# Side chain by side chain: a minibinder against a DJ-1/PfpI domain-containing protein

The target is a DJ-1/PfpI domain-containing protein from Agaricomycetes.

Target sequence: MSTRKNVLFVFTSVDKNLLGNPSGWYLPEGAHPYYVLSPKHNITFASPKGPNPPVDSVSIDQFKDDDECVKFLGDSVAQKFLAEAKKLSDVNAKDYDAVLYVGGCITPRFPVHKRLEAEQASLNGFF

Starting minibinder: MKEDFRATAYLIVDPNNPKRDEIYPFPFEVRYTVDKDDKISRKEIIKFVKDKLIEMAKKALEVLEQ

This is the structural model for those sequences.
């Protein structure tokens, strides 16, 4: 109970899909797990390019009535973690007790370091 | 006019556990398409997305605290 674990959130660095439309990490996919896990554990943010991973602006509008999504966008602690997100090449997944990928590129058993290069492609915006 | 929503996650809990995929058989992915004018379905889908992401994260929390 008293032992805080280390949880890594990996956000997409892609800000446009292959069609050139706005893209980015999906707001509820970051916000809701953050508020479940952060009261009990240490959260670290990373992205392939590091600082300031782009949020999907469509999701901001879609979830404007979701209290945790709205809270996340104004949460100075969470927003500082985004602004100072570690470059993924500087992290070692073995330093973490859990890794959560926030964004559109999801594959089974995806080792963090083996999937860095795949995140250069646009990950969402279709559907 | 149609609008897309999703709840997706790829979560690795305890990356040194050889059975982690049996405990967390992710990726988790559900996607929804709805007419923007169907406000009842739209509201329900927004709630479902929230609930699914919270459910996944709470399961991860249970394992981390064992």
């Amino acid at each position: 109970m008293s032992t805080r674990k280390n949880v890594l959130f990996v956000f997409t660095s892609v800000d446009k899909n292959l069609l050139g439309n706005p893209s980015g990490w999906y707001l509820p996919e970051g916000a809701h797990p953050y508020y479940v896990l952060s009261p009990k554990h240490n959260i670290t943010f990373a992205s392939p390019k590091g600082p300031n991973p782009p949020v999907d602006s469509v999701s901001i509008d879609q979830f404007k009535d979701d209290d945790e999504c709205v809270k996340f966008l104004g949460d100075s602690v969470a927003q500082k973690f985004l602004a100072e997100a570690k470059k993924l090449s500087d992290v070692n997944a073995k330093d973490y007790d859990a890794v959560l990928y926030v964004g559109g590129c999801i594959t089974p058993r995806f080792p963090v370091h083996k999937r860095l290069e795949a995140e250069q492609a646009s990950l969402n915006g279709f559907f | 006019m149609k609008e897309d929503f999703r709840a997706t996650a790829y979560l690795i809990v305890d990356p040194n556990n050889p059975k982690r995929d049996e405990i967390y058989p992710f990726p988790f992915e559900v996607r929804y398409t709805v007419d923007k004018d169907d406000k009842i379905s739209r509201k329900e889908i927004i709630k479902f997305v929230k609930d699914k992401l919270i459910e996944m994260a709470k399961k991860a929390l249970e394992v981390l605290e064992q």

Every structure and binding outcome here is computed, not measured.

## Design 1: P27->V and I46->Y

Binder P27, in the second strand, makes no lasting target contact, while I46, in the helix, rests on target F63. For binding, the pair is predicted to be harmful. Y46 reaches target Q62 and F63, but the binder shifts, and its E3 and D4 lose their hydrogen bonds to Q62. The larger ring may be dislodging the start of the first strand.

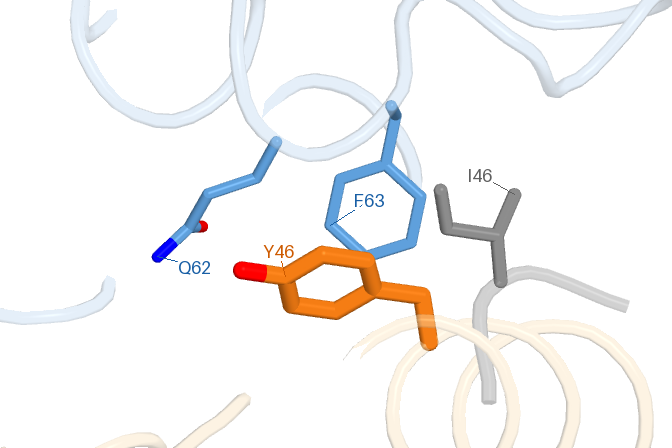
I46->Y beside target Q62 and F63, with the old side chain gray, the new one orange and target residues blue. The close-ups each come from a single predicted structure, whose polar contacts are dashed; the text follows the consensus of the predictions, so the two can differ.

## Design 2: R42->K and I46->E

Both sit in the binder's helix, where R42 grazes target Q62 and I46 contacts F63. Modelling suggests poorer binding. E46 still touches F63 but brings its negative charge near target D65, so repulsion is a plausible cause. Binder K50 also loses its salt bridge to target D67.

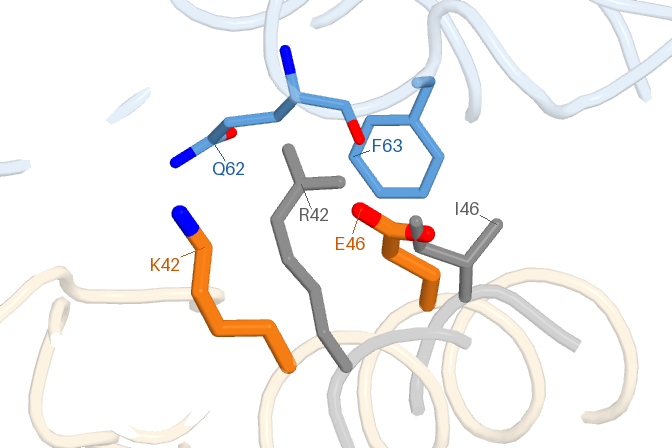
I46->E and R42->K with target Q62 and F63.

## Design 3: R42->E and E65->P

Binder R42 only brushes target Q62, while E65, at the helix's far end, hydrogen bonds to target H41. This variant's predicted affinity is lower than the parent's. E42 hydrogen bonds to Q62, but P65 leaves H41, and the binder shifts, its first strand letting go of Q62. Proline, a poor helix residue, may contribute.

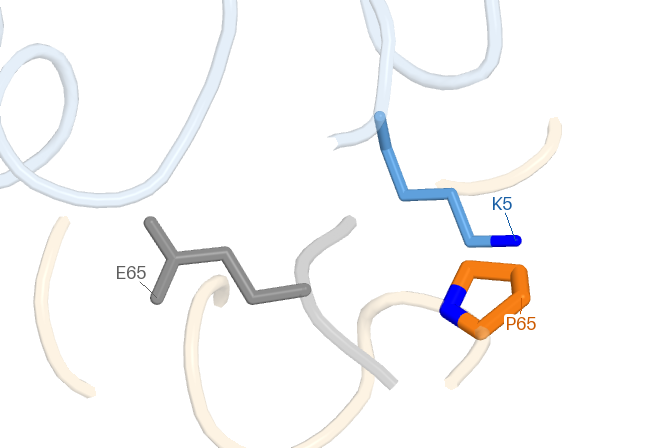
E65->P near target K5, with the old binder laid onto the new pose.

## Design 4: R6->T, F28->V, L53->M and L64->K

Binder R6, in the first strand, lies against target Y26 and forms a salt bridge with E29, while F28 has no stable contact. In the helix, L53 covers target P28, E29 and H32, and L64 meets K5 and D97. The modelled interaction is greatly weakened. No reliable bound arrangement emerges, so contacts cannot tell us which substitution is responsible.

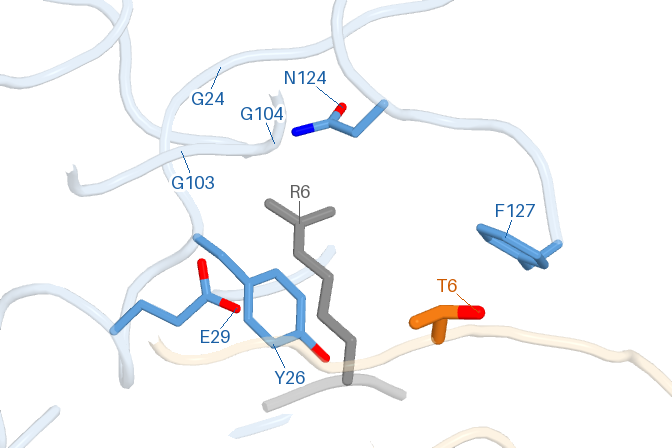
R6->T laid onto the earlier pose, near target Y26, E29 and G103.

## Design 5: D4->N and E65->H

Binder D4 holds target Q62 through a backbone hydrogen bond, and E65 bonds to target H41. These substitutions basically leave predicted binding as it was, and the parent stays. N4 keeps the backbone bond, which needs no particular side chain. H65 trades H41 for target S2, so the H41 bond looks dispensable.

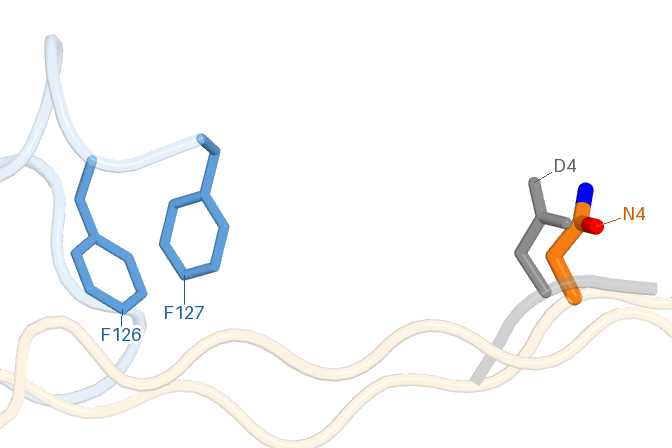
D4->N, with target F126 and F127 drawn.

## Design 6: K50->L and A57->Y

In the binder's helix, K50 touches target H32 and pairs with D67, while A57 nestles against target P33 and V36. For predicted binding, the combination is very harmful. L50 gives up the salt bridge, Y57 spreads over H32, P33 and V36, and the binder moves, losing strand contacts with Q62. Tyrosine probably needs more room than these closely packed helices allow.

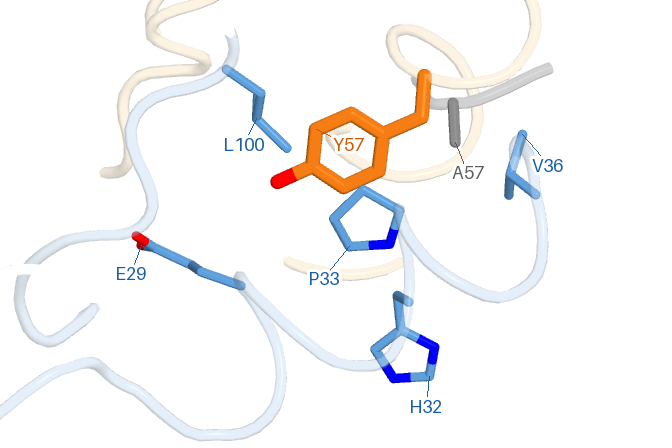
A57->Y against target H32, P33 and V36.

## Design 7: T8->D and Y10->R

Binder T8 hydrogen bonds to target E29 through both backbone and side chain. Y10 pairs its backbone with target Y101 and leans on Y101, T107 and P108. The calculation suggests essentially unchanged binding, so neither is kept. D8 and R10 retain the backbone bonds but shed the other contacts, which hints that the backbone matters most here.

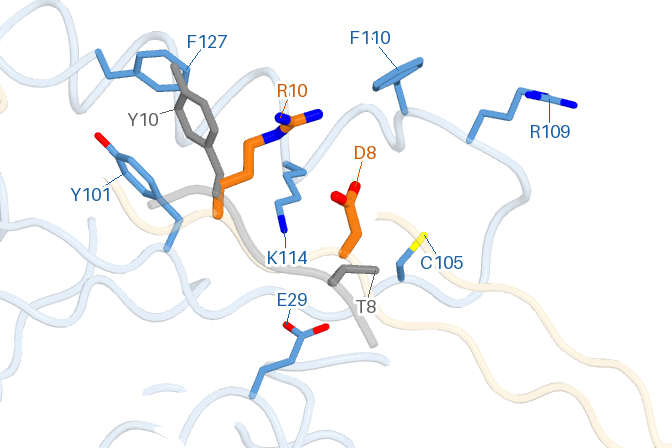
Y10->R and T8->D near target E29, Y101 and C105.

## Design 8: F5->L and R6->S

Binder F5 lies across target Q62 and F63, and R6 engages target Y26 and E29. Affinity is expected to be lower than the parent's. L5 no longer reaches F63, and S6 keeps only a backbone bond to Y26. Losing the contact between aromatic rings is a likely cost, though the substitutions cannot be separated.

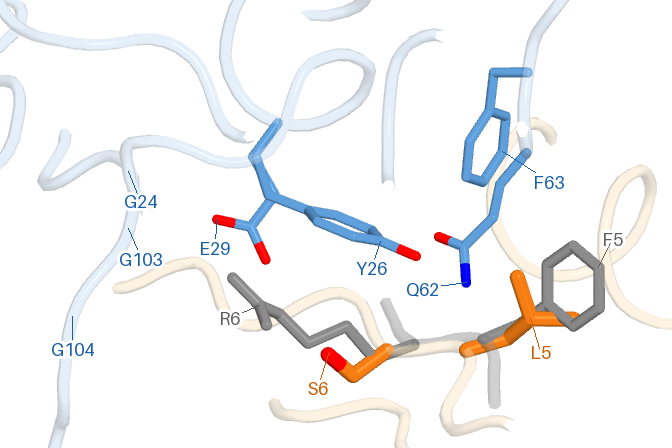
R6->S and F5->L with target Y26, E29, Q62 and F63.

## Design 9: T8->S and P27->E

Binder T8 hydrogen bonds to target E29, and P27 has no regular partner. The predicted interaction is preserved, and the parent remains. Serine keeps the hydroxyl and the bonds to E29, while E27 merely skims target R115.

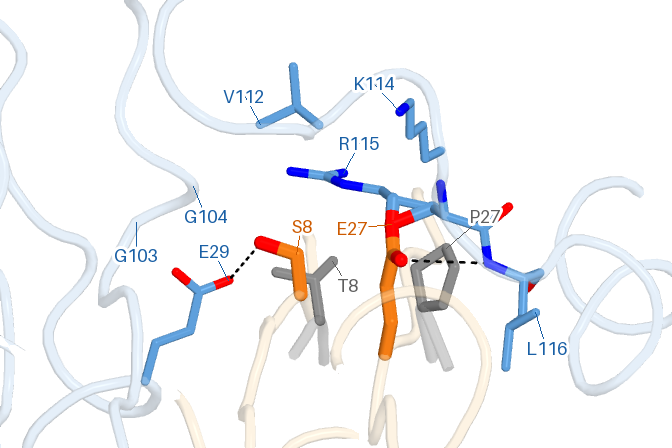
P27->E and T8->S near target E29 and R115.

## Design 10: D4->T and L11->I

In the binder's first strand, D4 makes a backbone bond to target Q62 and L11 sits on target L100. What the pair does is boost predicted binding, making this the new parent. Both contacts survive while the binder shifts: its A9 gains a backbone bond to target E29, R6 swaps E29 for D56, and K50 releases D67. Threonine and isoleucine are beta-branched and favor strands, which may explain the gain.

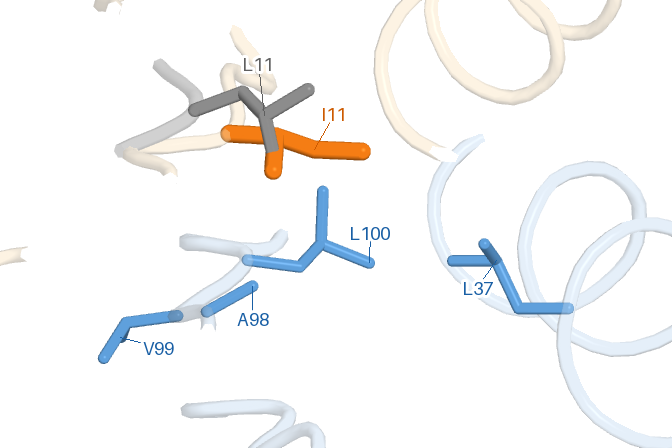
L11->I beside target A98, V99 and L100.

## Design 11: R6->K, T8->D, I12->Y and D14->K

Binder R6 now contacts target G24, Y26 and D56, and T8 bonds to E29. I12 and the loop residue D14 pair their backbones with target V99 and D97, and I12 also touches Y101. For binding, the set is predicted to be beneficial, and all four carry forward.

The pose shifts, and K6 and D8 keep only backbone bonds. Y12 adds target F127, while K14 lies against F126 and hydrogen bonds to its backbone. Reaching this aromatic tail may be the advantage, though no substitution is isolated.

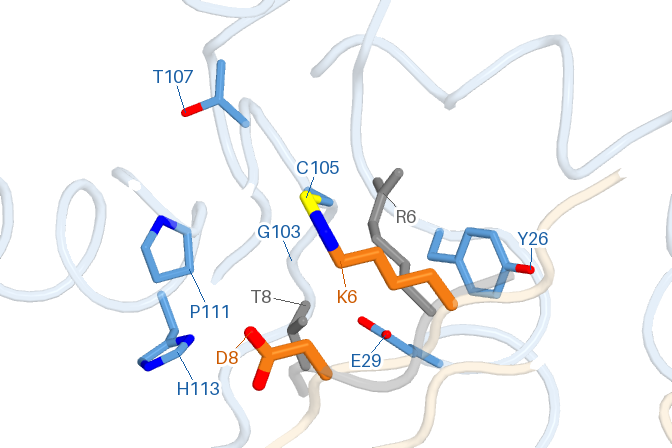
R6->K and T8->D near target Y26, E29 and C105.

## Design 12: F5->L and L53->I

Binder F5 covers target Q62 and F63, and L53 covers target P28, E29 and H32. Modelling points to much poorer binding. L5 again misses F63, and I53 exchanges H32 for P33. The missing ring probably hurts, and beta-branching suits a helix less well than a strand.

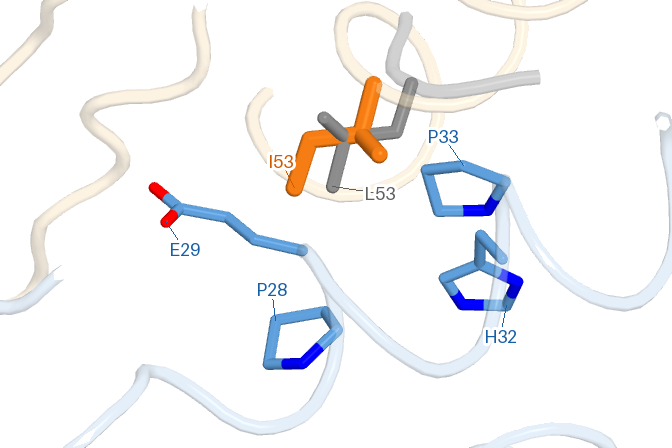
L53->I among target P28, E29, H32 and P33.

## Design 13: V13->I and E65->M

Binder V13 rests on target A98, and E65 bonds to target H41. The variant's computed affinity is far below the parent's. Both new side chains make only glancing contact, and binder N16 loses its hydrogen bond to target K5. Since design 5 tolerates losing the H41 bond, a poor fit at 13 is a suspect, but the contacts do not explain so large a drop.

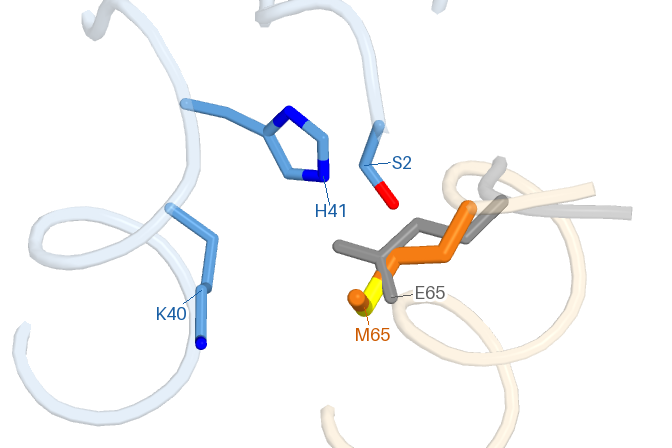
E65->M near target S2, K40 and H41.

## Design 14: K6->V and Y10->V

Binder K6 and Y10 make only backbone hydrogen bonds, to target Y26 and Y101 respectively. The modelled interaction is strengthened, and this becomes the parent. V6 gives up its bond but settles against target C105. V10 keeps its bond and also packs against Y101. Compact, strand-favoring side chains plausibly seat the strand better.

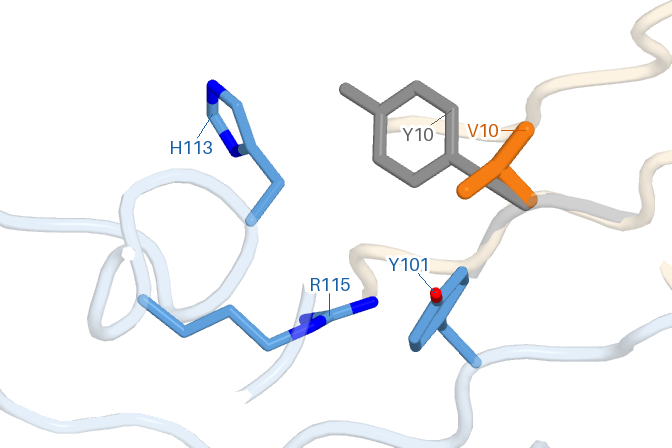
Y10->V with target Y101, H113 and R115.

## Design 15: A9->K and K14->A

Binder A9 touches target E29, while K14 holds target D97 and F126. Basically, the pair sharply reduces predicted binding. K9 gains a salt bridge to E29 and a bond to the backbone of target Y101, but binder V10 loses its own pairing with Y101, and A14 cannot reach F126. The long lysine seems to disrupt strand pairing, a loss the salt bridge does not repay.

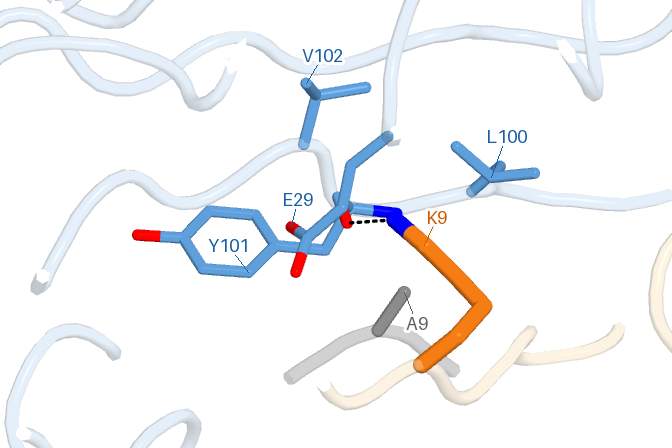
A9->K among target E29, L100 and Y101.

## Design 16: K14->Y and L53->Q

Binder K14 engages target D97 and F126, and L53 lies over target P28, E29 and H32. The predicted effect on binding is harmful. Y14 stays with D97 but abandons F126, as does binder I23, and Q53 loses P28. Both changes remove nonpolar packing, so either could be the cause.

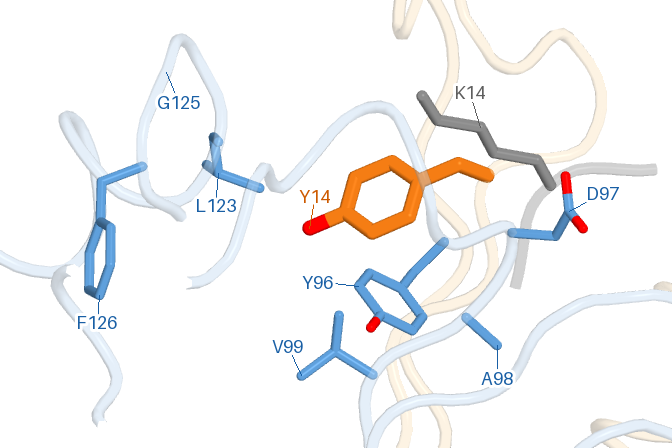
K14->Y near target D97, A98 and F126.

## Design 17: F5->K, V10->E, L53->A and A57->G

In the binder's strand, F5 contacts target Q62 and F63, and V10 contacts Y101. In its helix, L53 covers target P28, E29 and H32, and A57 meets P33, V36 and L37. The calculation suggests far poorer binding. E10 gains a salt bridge to target R115, but K5 leaves its patch, A53 keeps only H32, and G57 hardly makes contact. Stripping away so much hydrophobic surface is the likely cause, and glycine may also loosen the helix.

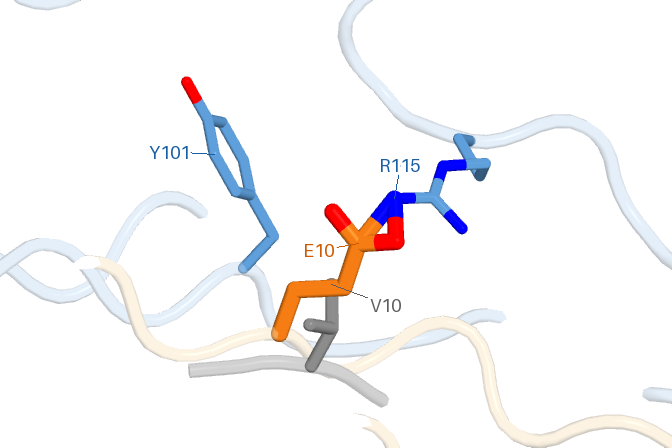
V10->E with target Y101 and R115.

## Design 18: V10->E and I46->R

Binder V10 pairs with and leans on target Y101, and I46 rests on target F63. Predicted affinity is about the same as the parent's, so neither is adopted. E10 keeps the backbone pairing, suggesting it is not the main problem in design 17. R46 keeps F63 and forms a salt bridge with target D65, which may offset the packing lost at 10.

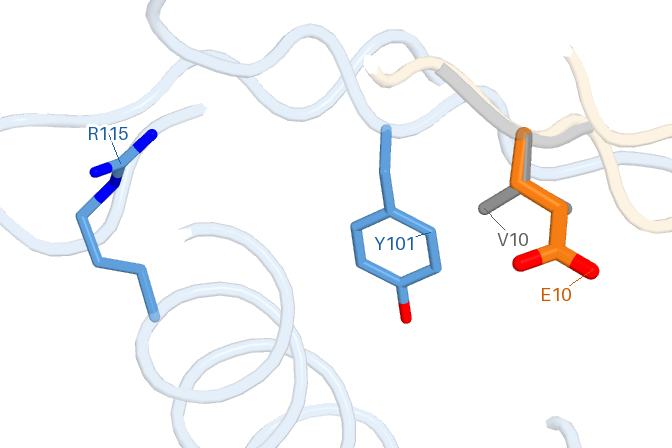
V10->E beside target Y101 and R115.

## The overall result

Design 14 is the best, with a confidently modelled interface and far better predicted binding than the start. It carries D4->T, R6->V, T8->D, Y10->V, L11->I, I12->Y and D14->K.

Final sequence: MKETFVADAVIYVKPNNPKRDEIYPFPFEVRYTVDKDDKISRKEIIKFVKDKLIEMAKKALEVLEQ

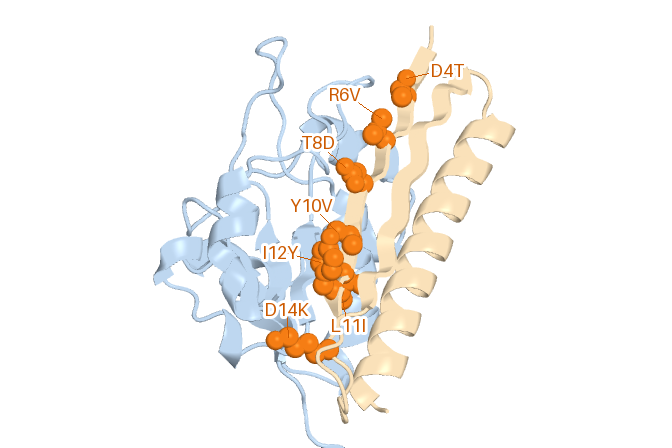
The final complex, with the target pale blue, the binder pale orange and side chains that differ from the start as orange spheres.

## What this target wants

The predictions favor a binder strand that pairs through positions 10, 12 and 14 with the backbone of target Y101, V99 and D97. Beta-branched residues at 4, 6, 10 and 11 appear helpful, though they arrive in pairs, and 8 and 10 tolerate several side chains. The preferred designs also have a ring at 5 against target F63, alanine at 9, valine at 13, and Y12 and K14 reaching target F127 and F126.

On the binder's helix, the models favor leucine at 53 over target P28, E29 and H32, and alanine at 57 against P33, V36 and L37. Position 46 accepts isoleucine or arginine on target F63. Every design that alters 5, 53 or 57 fares worse, although always with other substitutions present.

The predictions argue against bulk at 9 or 57, glycine at 57, an acid at 46 near target D65, and proline at 65. Above all, they discourage trading backbone pairing or snug hydrophobic packing for an extra salt bridge.